A histidine held between two glycines, in a loop beside the tryptophan-bearing strand of the site, was the most distinctive feature of the surface this binder was built against. The target was a bacterial SMI1/KNR4 family protein, and the sequence used may be only one domain of it. The binder was a 90-residue minibinder. Structures and outcomes here all came from computed predictions, so they are best read as reasonable guesses and not as measurements.

Target sequence: MPFPVDPDRIDTAERSLAFRFPPAWRRALQQRNGGEFVLNGEDWSIHPVWDDSDRKRAGRTANHVARETEQARKWHGFPAAAIALANNGHGDLLIVLPGSSSVCRWDHEEALIEEQGDLDPLTLADNDTDD
Starting binder sequence: MFRFKGFISRKTAFFMLSQFGIDDREEAERLARNLVRRSSKGSPEEKRRAFVEAFRELAPYIAEEFDVDKEDAAEKADRLIRMFLRRLAR

Backbone model:
Amino acid sequence: MPFPVDPDRIDTAERSLAFRFPPAWRRALQQRNGGEFVLNGEDWSIHPVWDDSDRKRAGRTANHVARETEQARKWHGFPAAAIALANNGHGDLLIVLPGSSSVCRWDHEEALIEEQGDLDPLTLADNDTDD
Amino acid sequence: MFRFKGFISRKTAFFMLSQFGIDDREEAERLARNLVRRSSKGSPEEKRRAFVEAFRELAPYIAEEFDVDKEDAAEKADRLIRMFLRRLAR
């Protein structure tokens, strides 16, 4: 079940990361603060922004984008400036570099990076609601 | 085209556990080793089933030990399992 988030929390995450989310991504966070989508035939789970407005939200956002990015930057082969936007449930990450609108797939086992293209607003709007 | 290993590595198990916000790295690694050990025998399908069962058993434990809402922990575990199973599908 999605939990809409106060835009101020998204602003806080952007400041923490020194990064502006693409508009479609920001809308997805604001409306659901998470959720899933399909990109190039693979399921991705959106890293939320941190929201501790109550206990339930704090637990649901424990894997927030700032924490996941900090953890990912400790992995061998992870680009130092990359932001970890989403995961595939297996440790691979959907990443973006500051100044780029395109995303890449980072394979955690082999540290390989594969371009995935720009995020399509319609793809994000069609998030899987069955979760 | 999609490279698929068909089993759980300790790195993957650790990542899935980390999604609960566990800050104690050694505890998360211990749980990951436990998950891998409990899913190490049998056919690929038996391994997948054992992993899913073991991972689901950990959700209530994680909720209690780290003060996470039990329903949220179970829901997150089911989501992670679903994504795991979809990646294994060919």

The histidine is H90 of the target, between G89 and G91. In the starting design, binder helix 1 lay over this loop through T12 and F15, while helix 4 reached it through F84 and R87. Further along helix 4, acidic binder residues faced the target's basic R55 and R60, and arginines faced its acidic E36 and D43. M83 of the binder sat against W44 and its neighbours. Mutations were tried one design at a time, each on the best sequence so far, called the parent sequence below.

The binder was changed by R3->E, in the loop before helix 1. What followed for binding was, by prediction, no net effect, and the parent sequence stayed as it was. R3 had come only marginally near the target's E110, and E3 made no steady contact at all. The charge was reversed, but at a position with so little contact there was probably not much to gain or lose.

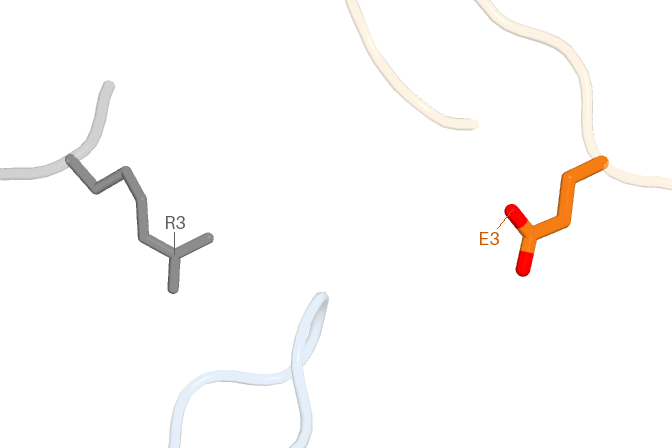
Close-up of R3->E with the old binder laid onto the new pose, old side chain in gray, new one in orange and target residues in blue, though none lies close enough to be drawn. These views use one predicted model apiece and draw its polar contacts as dashes; a bond that most other predictions lack is treated as absent in the text.

When F15->W was introduced into the parent sequence, on the face of helix 1 that meets the glycine-histidine loop, predicted binding to the target was improved, and the mutation was kept. F15 had rested against the target's N87, G89, H90 and G91, and W15 covered the same four residues. A likely reason is that the larger aromatic ring offered more surface to the same site. Nearby, K11 gained a contact with E109, while Q19 lost its hydrogen bond to N87.

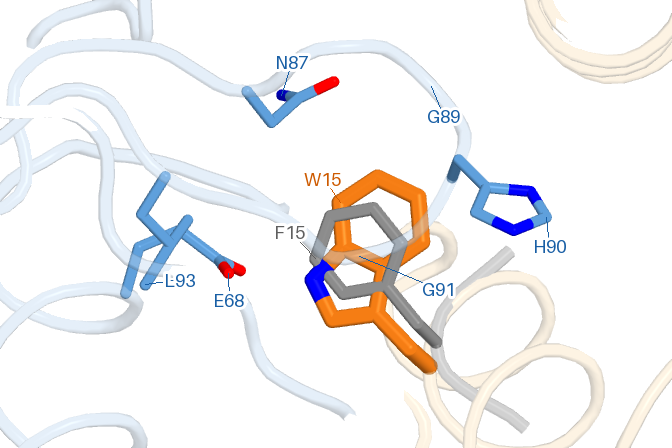
Close-up of F15->W, with E68, N87, G89, H90, G91 and L93 of the target.

D72->A, in helix 4 over the target's K56 and R60, was likely an improvement, and a large one by prediction, so it joined the parent sequence. D72 had lain against K56 and R60; A72 lay against K56 and G59. Around it, binder D69 came up against R55 and E71 formed a salt bridge with K56, while K11 let go of W75 and K76 lost a hydrogen bond to the backbone of G59. Removing an acid beside basic residues would not normally be expected to help. The smaller side chain may have let its neighbours settle better, but the contacts do not fully explain so large a gain.

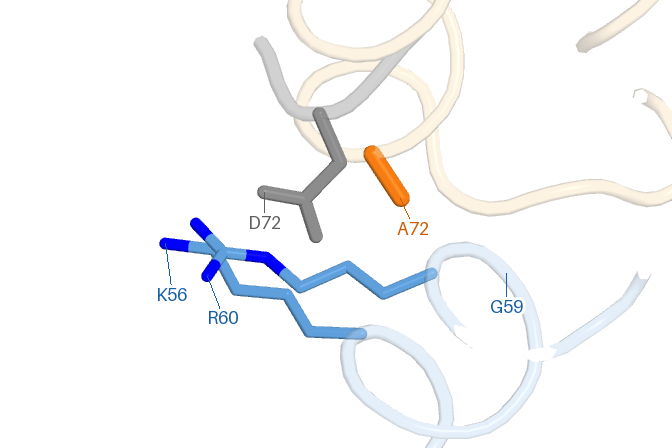
Close-up of D72->A, with K56, G59 and R60 of the target.

Carrying P60->A/F84->L, the first in helix 3 and the second in helix 4, the binder was predicted to bind better than the parent sequence, and both mutations were kept. Position 60 had no steady target contact before or after. F84 had sat against H90, and L84 did the same, so one greasy side chain replaced another there. L80 gained a contact with G89, K11 returned to W75, and K76 regained its hydrogen bond to the backbone of G59. The two mutations were never separated, so the gain cannot be assigned to either.

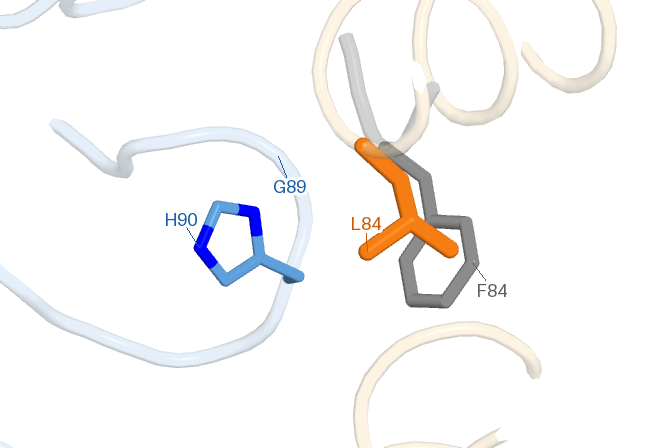
Close-up of F84->L, with G89 and H90 of the target.

The binder was changed by E71->D, in helix 4 near the target's K56. What followed for binding was predicted to be no net effect, and the parent sequence was retained. E71 had lain along K56 and made a salt bridge with it. D71 has the same charge on a shorter side chain, and it made no steady contact. That shorter reach probably cost the salt bridge, which by itself seems to have contributed little.

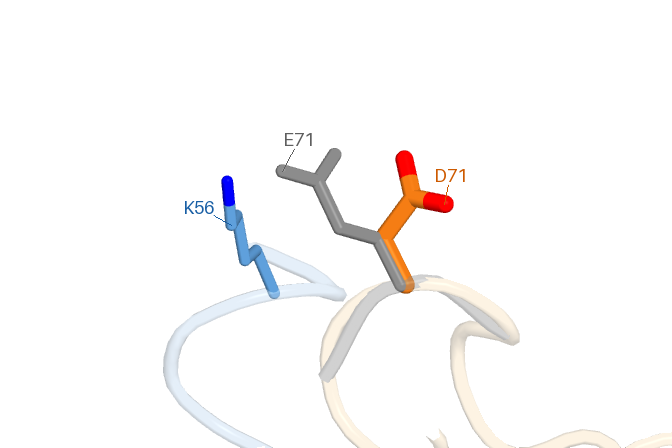
Close-up of E71->D, with K56 of the target.

When R87->N was introduced into the parent sequence, near the end of helix 4, predicted binding to the target was left essentially unchanged, and the mutation was not carried on. R87 had lain against H90 with its positive charge uncomfortably near that of R105. N87 turned to other partners: it lay against E42 and D43, and its side chain hydrogen-bonded to the backbone of D43 and N88. The new polar contacts plausibly made up for the lost one at H90.

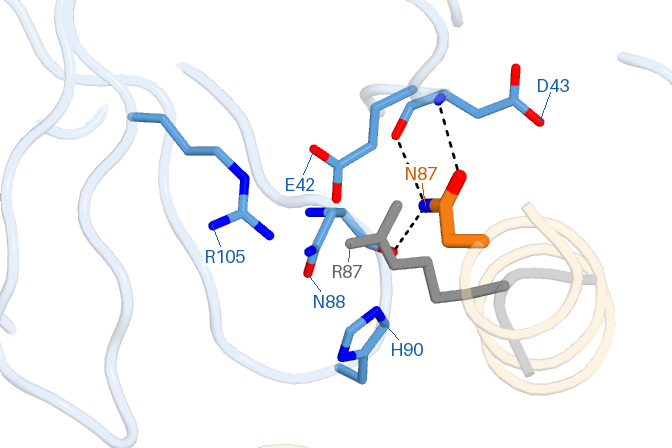
Close-up of R87->N, with E42, D43, N88, H90 and R105 of the target.

Q19->L, in helix 1 one turn along from W15, was likely a setback, and a severe one by prediction; the parent sequence kept its glutamine. Q19 had hydrogen-bonded to the target's N63 and E68. L19 still touched N63, but leucine's side chain cannot hydrogen-bond, which probably left those polar partners unsatisfied. The disturbance also reached W15, which gave up N87 and G89 for W75 and L93, and K76 lost its hydrogen bond to the backbone of R60.

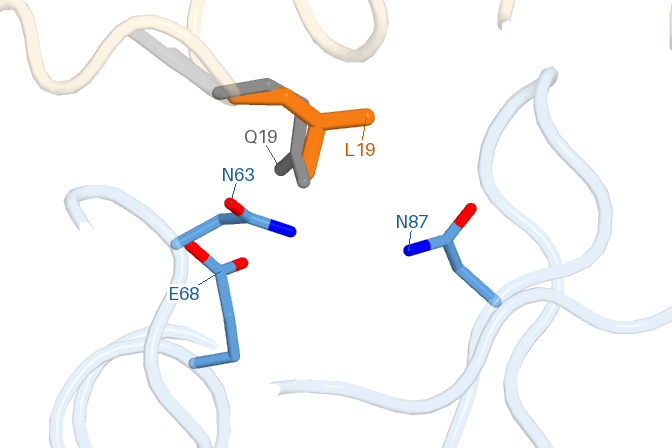
Close-up of Q19->L, with N63, E68 and N87 of the target.

Carrying R87->L, at the helix 4 position already tried as asparagine, the binder was predicted to bind far worse than the parent sequence, and the mutation was dropped. R87's contact with H90 was gone, L87 found no steady partner, and the binder settled in a shifted pose in which E71 no longer lay along K56. Compared with N87, which kept polar contacts, a greasy side chain seems poorly suited to this spot, although the shift makes the exact cause hard to pin down.

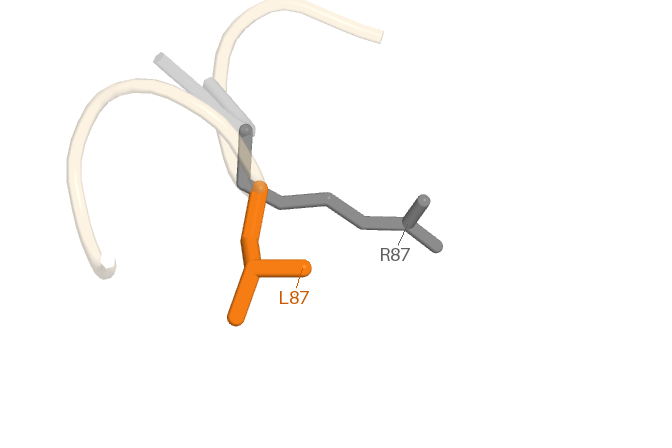
Close-up of R87->L with the old binder laid onto the new pose, where no target residue is close enough to be drawn.

The binder was changed by W15->Y, at the helix 1 position facing the glycine-histidine loop. What followed for binding was a large predicted impairment, so W15 stayed. The tryptophan had covered N87, G89, H90 and G91. Y15 kept H90 and G91, lost N87 and G89, and leaned on W75 instead. M16 gained a contact with H90, and E75 and R79 found new polar partners in K56 and S45, yet these did not compensate. Tyrosine's smaller ring and polar hydroxyl probably suited this site less well.

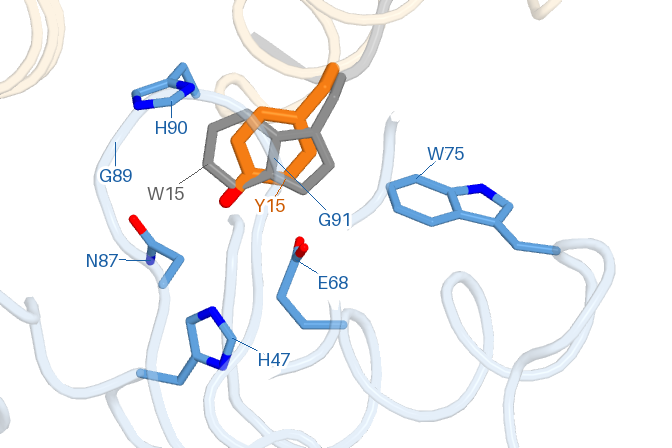
Close-up of W15->Y, with H47, E68, W75, N87, G89, H90 and G91 of the target.

When F20->Y/R82->Y was introduced into the parent sequence, the first at the end of helix 1 and the second in helix 4, predicted binding to the target was greatly weakened, and neither mutation was kept. Position 20 only grazed A62, with phenylalanine or tyrosine alike. R82 had made a salt bridge with E36, whereas Y82 made no steady contact. Losing a charged partner for E36 is a plausible part of the cost, but the pair was not tested apart.

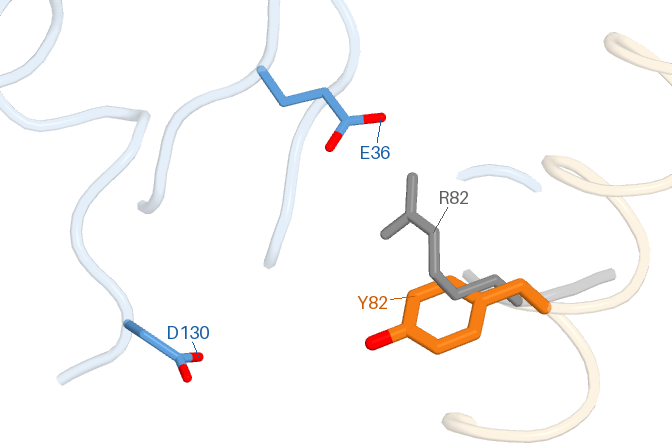
Close-up of R82->Y, with E36 and D130 of the target.

G21->P, in the loop that follows helix 1, was likely a setback by prediction, and the parent sequence kept its glycine. G21 had been only faintly in contact with A62 and R67, while P21 sat more firmly against A62. In exchange, the neighbouring I22 lost the hydrogen bond its backbone had made to R67. Proline is far more rigid than glycine, so the loop probably could no longer adopt the shape that bond needed. K11 gained contacts with E109, without a predicted net benefit.

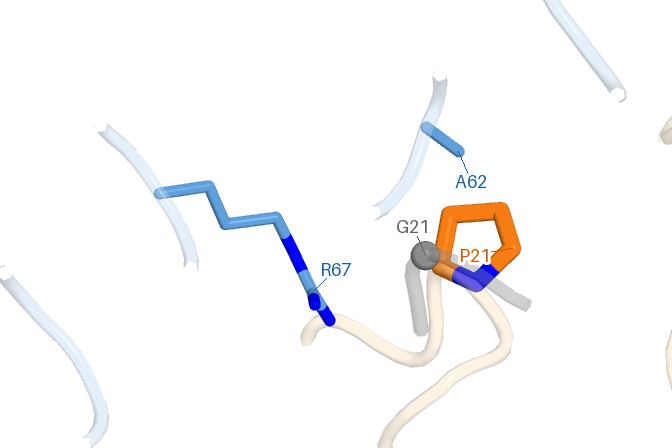
Close-up of G21->P, with A62 and R67 of the target.

Carrying K11->I/R79->Y, in helix 1 and helix 4, the binder was predicted to bind far worse than the parent sequence, which was left unchanged. K11 had lain against W75; I11 only skimmed H108 and E109. R79 had made a salt bridge with D130, while Y79 hydrogen-bonded to E36 and S45 and rested on both. Meanwhile R82 lost its salt bridge with E36, and M83 lost W44. Two positive charges were removed near acidic target residues, which may have hurt, but neither mutation can be blamed alone.

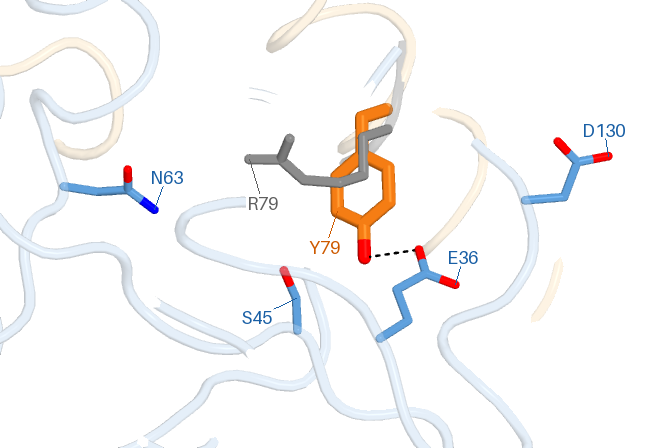
Close-up of R79->Y, with E36, S45, N63 and D130 of the target.

The binder was changed by F14->Y, in helix 1 beside the target's W75. What followed for binding was predicted to be no net effect, and F14 remained in the parent sequence. F14 had rested on W75, and Y14 was only loosely in touch with it. W15 moved onto W75 while keeping its place in the site, and E75 formed a salt bridge with K56. These new contacts may have offset the looser one.

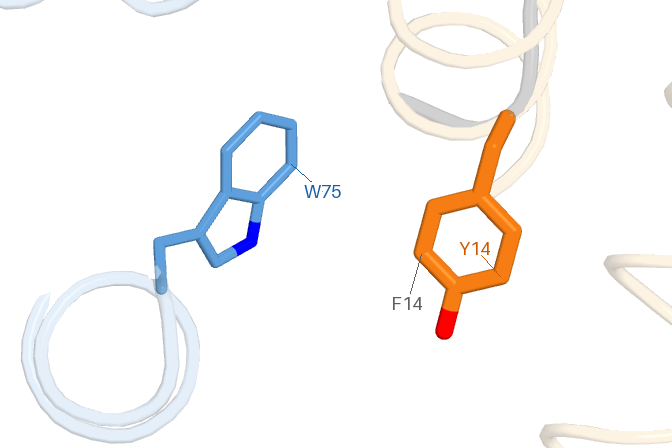
Close-up of F14->Y, with W75 of the target.

When T12->Y/E71->K was introduced into the parent sequence, in helix 1 and helix 4, predicted binding to the target was greatly weakened, and neither mutation was kept. T12 had touched H90 and hydrogen-bonded to H108 and E109, and E71 had paired with K56. With both changed, the model no longer settled on a reliable placement, so no new contacts can be described. Lysine would set like charge against K56, and tyrosine is much bulkier than threonine; either could be the cause.

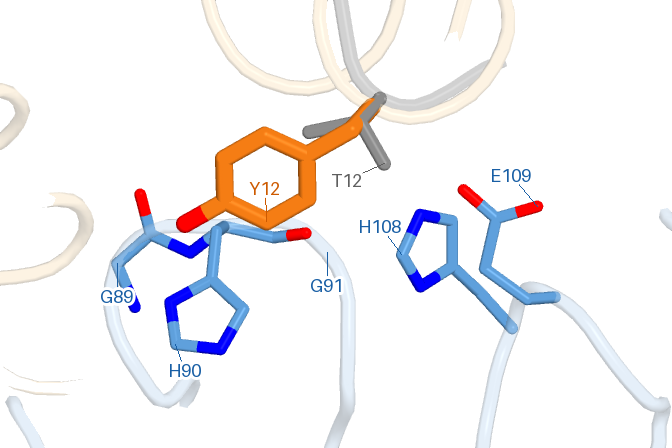
Close-up of T12->Y laid onto the earlier design's pose, with G89, H90, G91, H108 and E109 of the target.

W15->Y/M83->R, in helix 1 and helix 4, was likely a severe setback by prediction, and the parent sequence stood. W15 had covered the glycine-histidine loop, and M83 had nestled among D43, W44, S45, N88 and G89. The prediction gave no trustworthy placement for this design. W15->Y alone had already been heavily unfavorable, so the share owed to M83->R is unknown, though a charged side chain beside W44 might well fit worse than methionine.

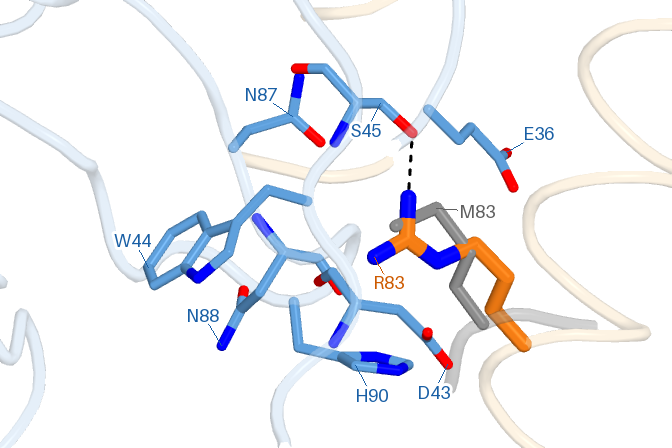
Close-up of M83->R, with E36, D43, W44, S45, N87, N88 and H90 of the target.

Carrying K76->M, in helix 4, the binder was predicted to bind like the parent sequence, and the lysine was left in place. K76's side chain had hydrogen-bonded to the backbone of G59 and R60 and to N63. M76 gave these up and rested against N63. W15 also reached W75, and R87 gained a hydrogen bond to H90. Contact with methionine's long, greasy side chain may have replaced what the hydrogen bonds had supplied.

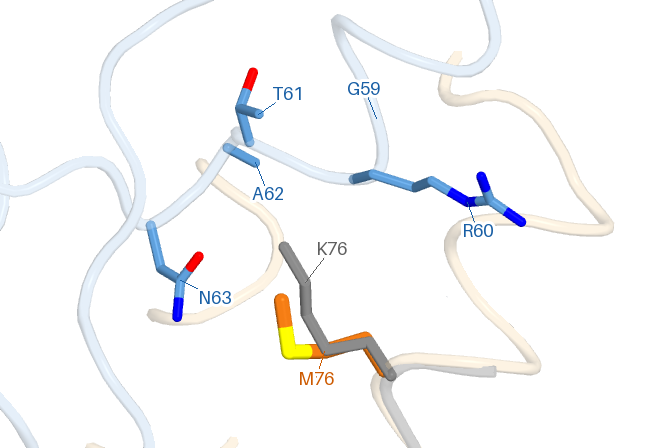
Close-up of K76->M, with G59, R60, T61, A62 and N63 of the target.

The binder was changed by E75->Y/R86->G, both in helix 4. What followed for binding was a predicted impairment, and both original residues stayed. E75 had made a salt bridge with R60, which Y75 replaced with simple contact. R86 had made one with D43, and G86 reached nothing steadily. Two charge pairs were lost together, a likely reason for the decline, but the design does not show which mattered more.

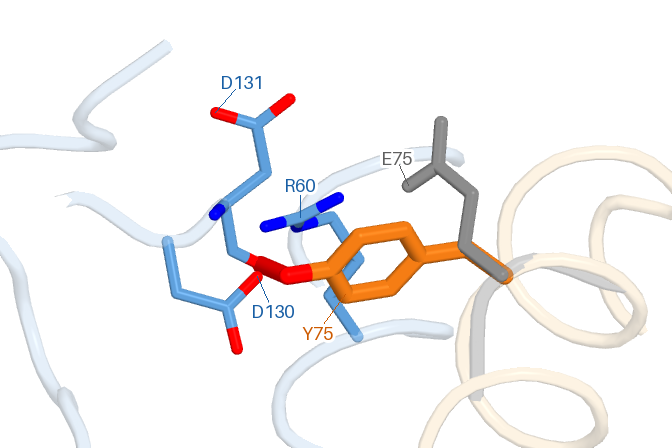
Close-up of E75->Y, with R60, D130 and D131 of the target.

When K11->N/Q19->N was introduced into the parent sequence, both in helix 1, predicted binding to the target was greatly weakened, and neither mutation was kept. N11 still touched W75, as K11 had. N19 kept the hydrogen bond to N63 but lost the one to E68, probably because asparagine is shorter. W15 left N87, G89 and H90 for A72, W75 and W106 of the target. Which mutation displaced it cannot be told.

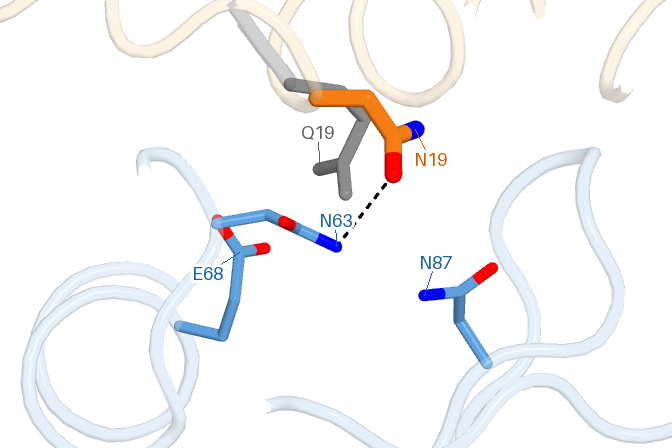
Close-up of Q19->N, with N63, E68 and N87 of the target.

The best design overall was therefore the parent sequence carrying F15->W, D72->A, P60->A and F84->L, predicted to bind far better than the starting binder.

Final binder sequence: MFRFKGFISRKTAFWMLSQFGIDDREEAERLARNLVRRSSKGSPEEKRRAFVEAFRELAAYIAEEFDVDKEAAAEKADRLIRMLLRRLAR

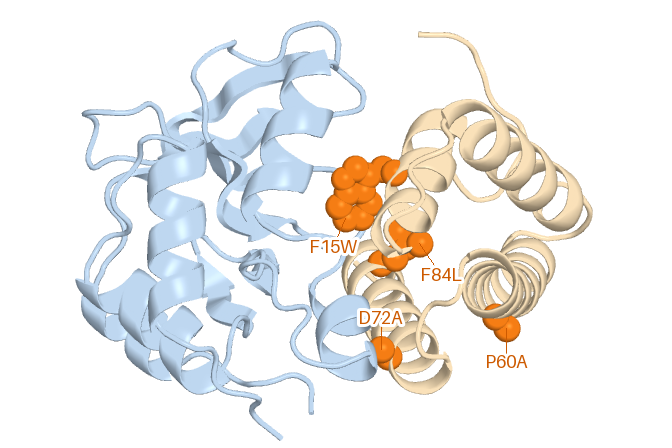
The whole final complex, with the target in pale blue, the binder in pale orange and the side chains that differ from the start as orange spheres.

The predictions favor a binder that fills the glycine-histidine loop with a large aromatic side chain from helix 1. At position 15 tryptophan was favored over phenylalanine, and tyrosine was strongly disfavored. Position 19 wants a polar side chain able to reach both N63 and E68: leucine was heavily penalized, and the shorter asparagine also fared badly, though only alongside a change at K11. On helix 4, a small alanine at 72 was strongly preferred to aspartate. Leucine at 84 suited H90, but its gain came together with P60->A. M83 fills the space around W44 and is best left alone, although its replacement was tried only with W15->Y.

Around this core, the target offers charges to match. E75 faces R60, while R79, R82 and R86 face D130, E36 and D43. Designs that removed these charges were all predicted to be worse, but always in pairs of mutations, so the value of each is uncertain. At 71, aspartate was tolerated without the salt bridge to K56; lysine appeared only in a failed pair and is a risk. Position 87 accepted arginine or asparagine but not leucine, and 76 accepted lysine or methionine. Positions 3 and 14 tolerated the changes tried. The loop after helix 1 should keep its flexible G21, and proline there is best avoided.